Target, an acylphosphatase from Desulfovibrionaceae: MLSYTCVVEGKVTGGNFQSWVQSTAQLLGLKGWVRNVADRKAEILLQGDAAKFTAFREHLLAEAPIVDRGEITCNTIEYDKVFDVFEIRG

Starting design, an 82-residue minibinder: HNQSEDYREFKKGLKGNKGLSPGQKRYLLRFFRRFQRIIQREYRRLRRQGKIREAEQIKREFEEWKREFIKKYPSLKKPILQ

Here is the predicted structure of the unmutated complex.
Amino acid sequence: MLSYTCVVEGKVTGGNFQSWVQSTAQLLGLKGWVRNVADRKAEILLQGDAAKFTAFREHLLAEAPIVDRGEITCNTIEYDKVFDVFEIRG
Amino acid sequence: HNQSEDYREFKKGLKGNKGLSPGQKRYLLRFFRRFQRIIQREYRRLRRQGKIREAEQIKREFEEWKREFIKKYPSLKKPILQ
Repeated sequence: MLSYTCVVEGKVTGGNFQSWVQSTAQLLGLKGWVRNVADRKAEILLQGDAAKFTAFREHLLAEAPIVDRGEITCNTIEYDKVFDVFEIRG
Repeated sequence: HNQSEDYREFKKGLKGNKGLSPGQKRYLLRFFRRFQRIIQREYRRLRRQGKIREAEQIKREFEEWKREFIKKYPSLKKPILQ
């Protein structure tokens, strides 16, 4: 099992972005969390196999509800904690 | 298993689900097809790179996910999507 981060730029507040992320991760069986760190910046942590992450990233790029979308950057990372759900952290 | 047959079974099961809106059903169908295509592409890529064990692993994991997905969402009584 691997961990990944995605940093999302764009208007991520005021809509359904976080609930969309959670639903998509849950459908794929990915764990982790999403949080809005600024009006135009969100961070997503994902844990699961590489194929599920790849699918998540393609869904994010194709369908995520982001107004005035900026860059979306994802990386594989080492993460010491293991999650058993996908949660919205704020 | 024939992947087109699995898709048709999923679509048929969704028609019988009265707890999901037409929009939610369309989304789940699109989601299923997209994930299936992504896995097929990644499987072929790994095979071309000589990463046979990794390719077979994602295939097995996808088949398992597919079976649970097909069972879970055609009979879902409350929508996962909000």

The site is mostly helical. Target L27, L28, A51 and A55 offer a nonpolar surface, bordered by target H59 and the acidic D49, E58 and E63. The starting binder covers it mainly with helices 2 and 3.

All structures and binding effects described here are computed, not measured. Each variant is compared with the parent, the best design so far. Residues belong to the binder unless introduced as the target's.

## Variant 1

Q: What does F31V+I38Y do?

A: Predicted affinity falls sharply. In the parent's helix 2, F31 lies against target L27, L28 and H59, and I38 against target T54, A55 and E58. The variant cannot be placed reliably. A cavity at 31 or crowding at 38 could be responsible.

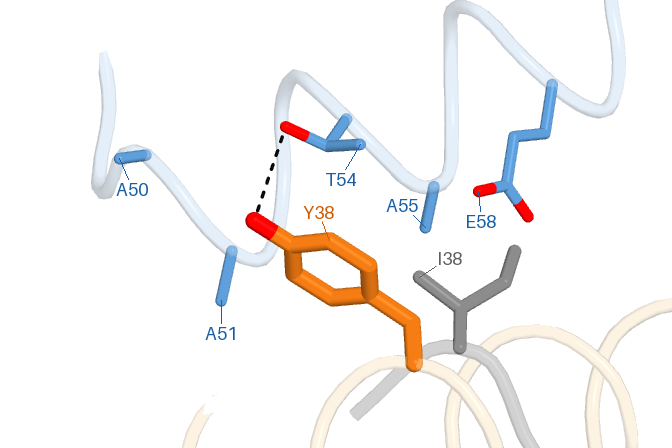
I38Y beside target A50, A51, T54, A55 and E58, with the old side chain gray, the new one orange and target residues blue. Throughout, dashed lines are the polar contacts of just the one model drawn; the text follows the consensus of the predictions, so the two can differ.

## Variant 2

Q: How does I58S in helix 3 fare?

A: It is predicted to bind worse. I58 rests on target A51, which serine hardly reaches. A small polar group probably covers the alanine methyl poorly.

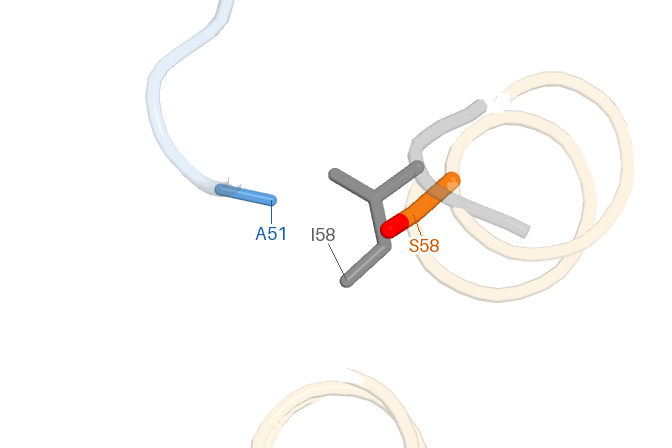
I58S beside target A51.

## Variant 3

Q: What follows from R34L+I80H?

A: Predicted binding is reduced. Leucine keeps the contact with target H59 but loses the salt bridge to target E63. Position 80 in helix 4 stays peripheral, while Y27 gains contact with target L27. The lost charge pair may matter, but neither substitution is isolated.

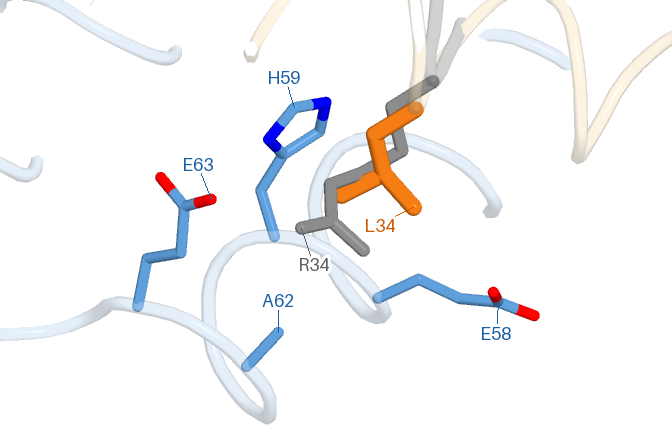
R34L with target E58, H59, A62 and E63.

## Variant 4

Q: What is the effect of L81N?

A: It is predicted to be harmless, though it is not kept. L81 in helix 4 only grazes target S23, and asparagine finds no lasting partner, so there seems little to lose.

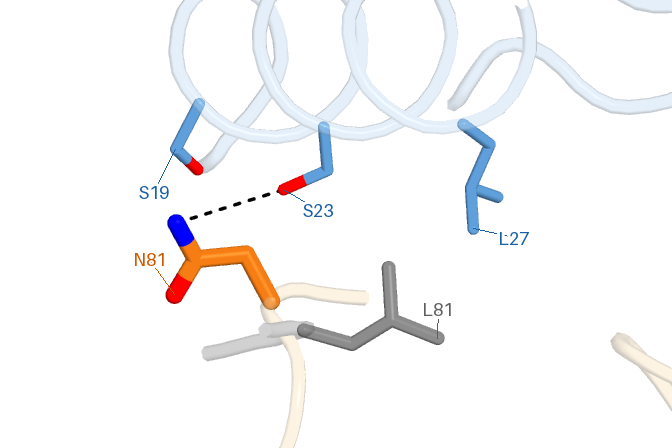
L81N near target S19, S23 and L27.

## Variant 5

Q: How does I58F compare with the parent?

A: Predicted affinity rises, and this becomes the parent. Where isoleucine meets only target A51, the ring spans target A50, A51 and T54, plausibly because these small residues leave room for a broad side chain. F35 also reaches target A51, and E61 hydrogen-bonds to that alanine's backbone. Meanwhile, binder L28 loosens from target L27, and E64 approaches the like-charged target D49.

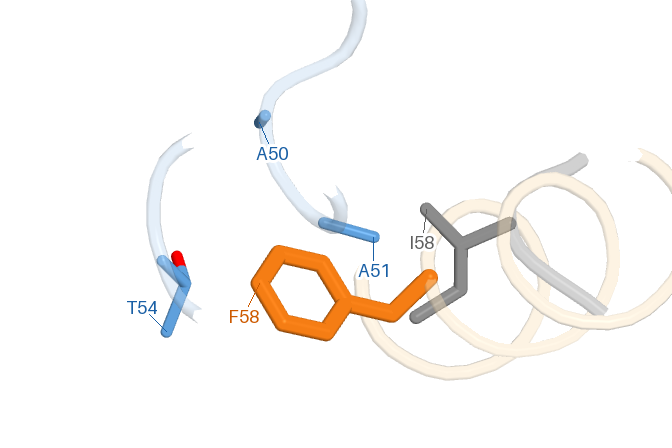
I58F with target A50, A51 and T54.

## Variant 6

Q: What happens with F58V+F69M?

A: The pair is inferior by the score. Methionine preserves helix 3's contact with target L27, but valine only brushes target A51, and F35, I39 and E61 lose interactions with that alanine. Y27 gains hydrogen bonds to target T24 and H59. Losing the ring at 58 is the likelier cause.

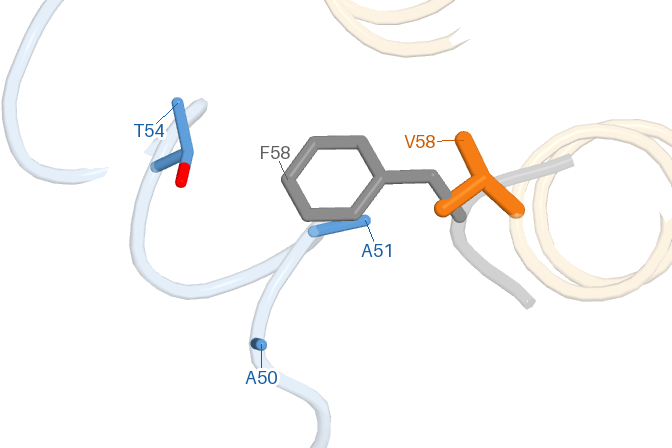
F58V with target A50, A51 and T54.

## Variant 7

Q: What does L28F+F31S do in helix 2?

A: Predicted binding is greatly reduced. In the parent, binder L28 skims target L27, while F31 covers target L27, L28 and H59. No dependable complex emerges, so contacts cannot explain the result, though serine would probably leave that patch bare.

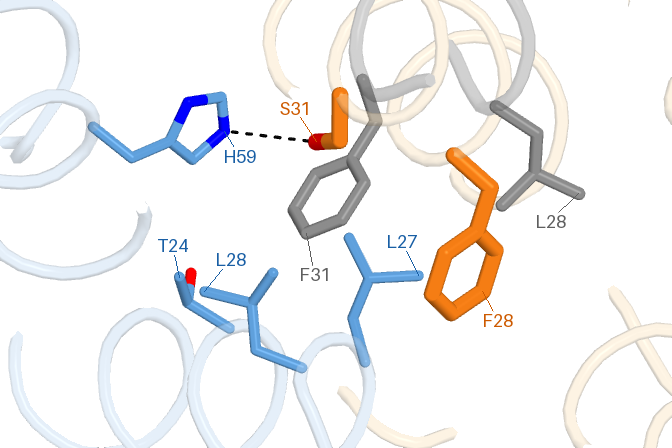
L28F+F31S with target T24, L27, L28 and H59.

## Variant 8

Q: How does E64D+K72R in helix 3 fare?

A: It is predicted to bind better, and both substitutions carry forward. The shorter aspartate no longer sits near target D49, which may ease repulsion. Arginine lightly touches target Q26 and L27, where lysine has no stable contact. Either change could contribute.

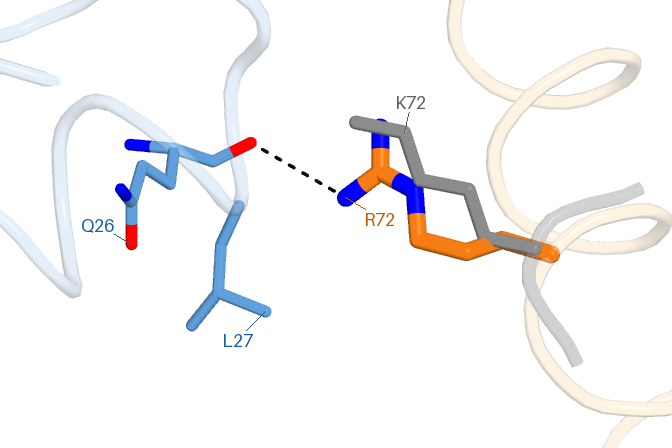
K72R near target Q26 and L27.

## Variant 9

Q: What comes of I38R+F58L?

A: The pair is predicted to be very harmful. The parent sets I38 against target A55 and E58, and F58 across target A50, A51 and T54. The variant's placement is uncertain. Adding a charge and removing a ring may disrupt this largely nonpolar packing.

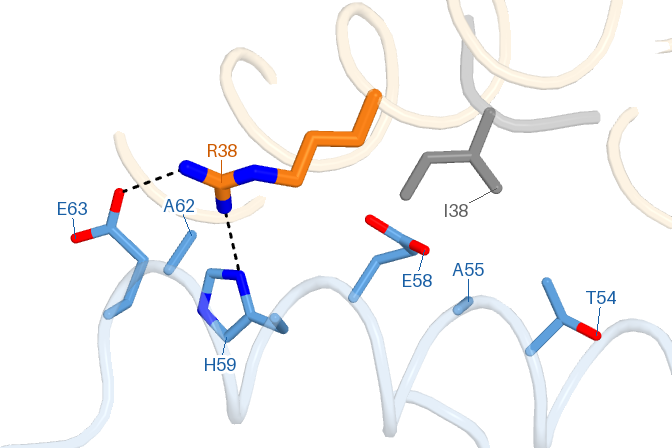
I38R with target T54, A55, E58, H59, A62 and E63.

## Variant 10

Q: And Y27H+F31Y?

A: It is predicted to bind far worse. The parent's Y27 lightly touches target W20, T24, L27 and E63, while F31 sits on the target's leucine pair. A hydroxyl there may be costly to bury, but without a trustworthy pose the cause stays open.

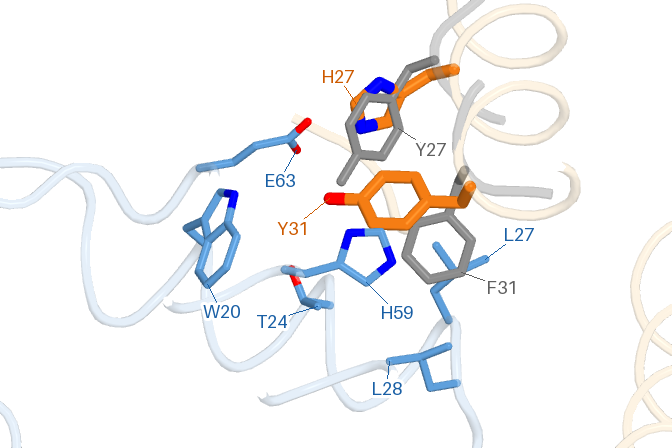
Y27H+F31Y with target W20, T24, L27, L28, H59 and E63.

## Variant 11

Q: What does F58I+R72K do?

A: Predicted affinity falls steeply. Both positions revert to their starting residues, and neither holds a steady contact. F35, I39 and E61 again lose interactions with target A51, which new hydrogen bonds from Y27 and R34 apparently cannot offset. This agrees with the ring's benefit in variant 5.

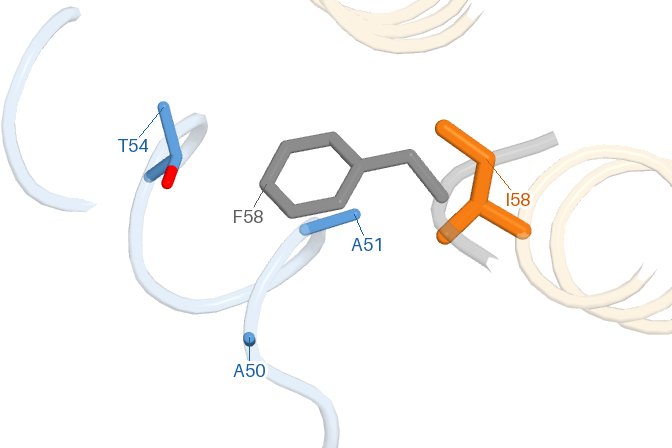
F58I with target A50, A51 and T54.

## Variant 12

Q: How does F58I+W65F compare?

A: It is far inferior by the score. In helix 3, W65 hydrogen-bonds to the backbone of target L27 and leans on target L28 and K52. Phenylalanine lacks the indole NH and retains only target L28. Isoleucine scarcely reaches target A51, so both substitutions may cost something.

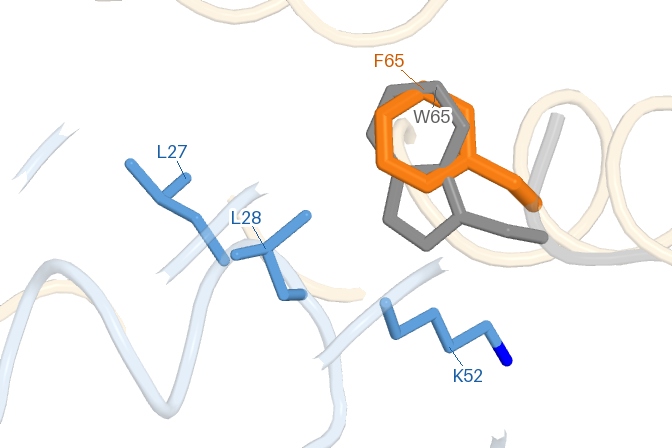
W65F with target L27, L28 and K52.

## Variant 13

Q: What follows from F31V+E61G?

A: Predicted binding is essentially unchanged, and the parent stays. Valine keeps target H59 but loses both target leucines, while F10 replaces F69 against target L27. Glycine gives up the hydrogen bond to target A51 but removes a negative charge near target D49. Gains and losses may cancel, so valine at 31 is tolerated in this setting.

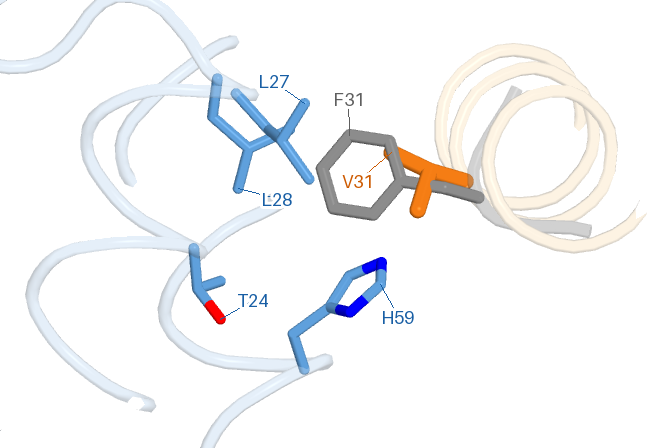
F31V with target T24, L27, L28 and H59.

## Variant 14

Q: What is the effect of F35L+E61K?

A: Predicted binding is much reduced. F35 in helix 2 contacts target L28, A51, K52 and A55, whereas leucine keeps only target L28 and A55. Lysine meets target D49 without a salt bridge and loses the hydrogen bond to target A51. W65 also leaves target K52. Thinner central packing may outweigh new contacts from Y7 and F10.

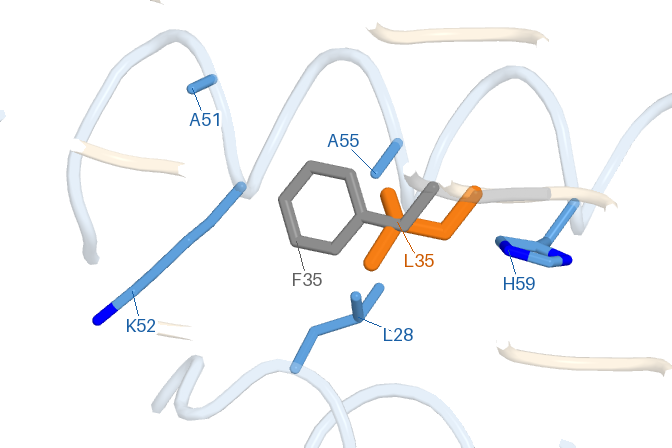
F35L with target L28, A51, K52, A55 and H59.

## Variant 15

Q: What happens with F31V+R34T?

A: Predicted affinity falls a long way. Both parent residues touch target H59, and R34 pairs with target E63. No reliable arrangement is found for the variant. Since variant 13 tolerates F31V, shortening both neighbours together may be the problem.

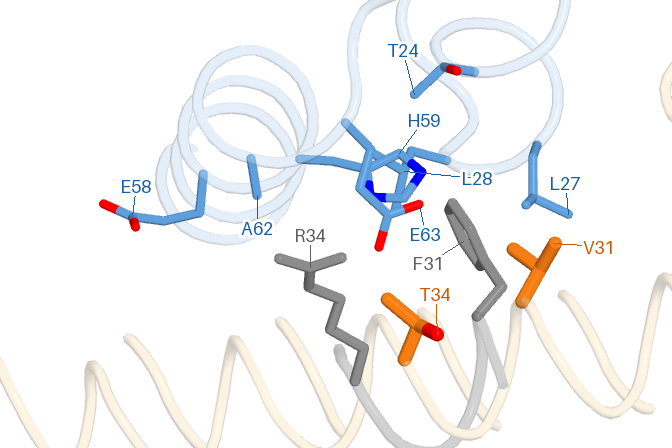
F31V+R34T with target T24, L27, L28, E58, H59, A62 and E63.

## Variant 16

Q: How does Y7F+N17E fare?

A: It is superior by the score and becomes the parent. Y7 in helix 1 has no lasting contact, but F7 settles against target W20 and S23. F31 gains target T24, and F10 takes over from F69 at target L27. Loop position 17 stays off the interface, so the more hydrophobic ring is the likelier contributor, though it is not tested alone.

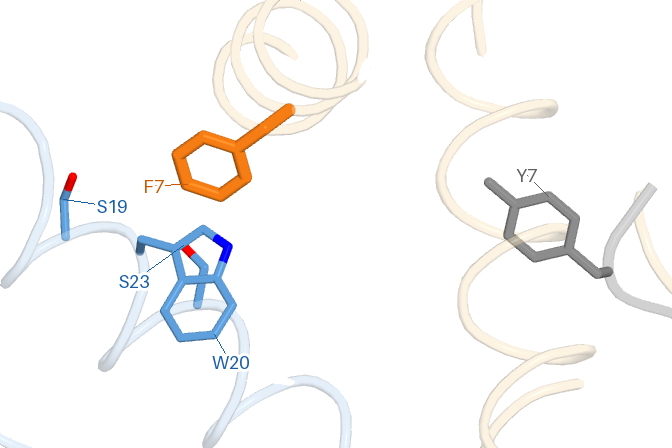
Y7F with target S19, W20 and S23, the old binder laid onto the new pose.

## Variant 17

Q: What does Q3N+R34N do?

A: Predicted binding is about unchanged, and the pair is not kept. Position 3 in helix 1 grazes target E63 either way. N34 loses the salt bridge and only skims target H59 and E63, suggesting that this parent can spare that charge pair.

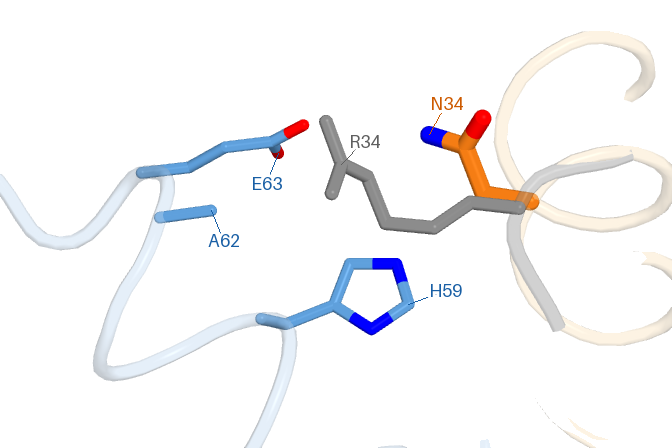
R34N with target H59, A62 and E63.

## The resulting design

The best design is variant 16, which carries Y7F+N17E+I58F+E64D+K72R. It is predicted to bind far better than the start, with a confidently modelled interface.

Final sequence: HNQSEDFREFKKGLKGEKGLSPGQKRYLLRFFRRFQRIIQREYRRLRRQGKIREAEQFKREFEDWKREFIKRYPSLKKPILQ

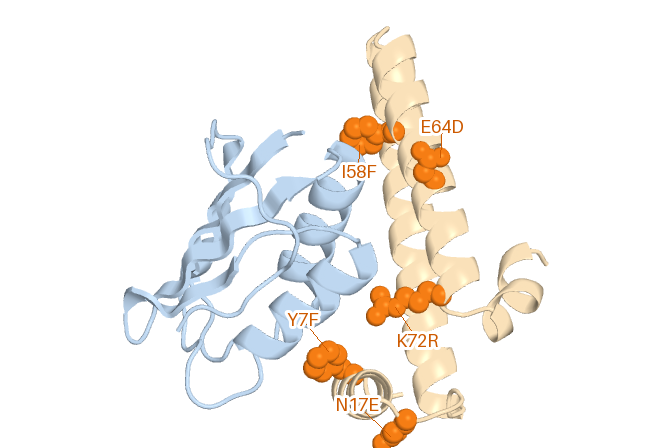
The final complex, with the target pale blue, the binder pale orange and side chains that differ from the start as orange spheres.

## What this target wants

The predictions favor broad aromatic coverage. The clearest case is F58 over target A50, A51 and T54. F35 and W65 cover target L28 and K52, with W65 adding a backbone hydrogen bond. F31 spans the target's leucine pair and H59, and F7 extends the interface to target W20. Support for these other rings comes only from paired substitutions.

At the acidic rim, R34 and R41 pair with target E63 and E58 respectively, although R34 appears replaceable by asparagine and R41 is untested. The predictions also favor D64 together with R72, and a nonpolar I38 beside target A55.

They disfavor smaller residues at 58, and the combinations that shrink 35 or 65 or put tyrosine or arginine at 38. Replacing F31 is risky, as every such variant except F31V+E61G is predicted to bind far worse.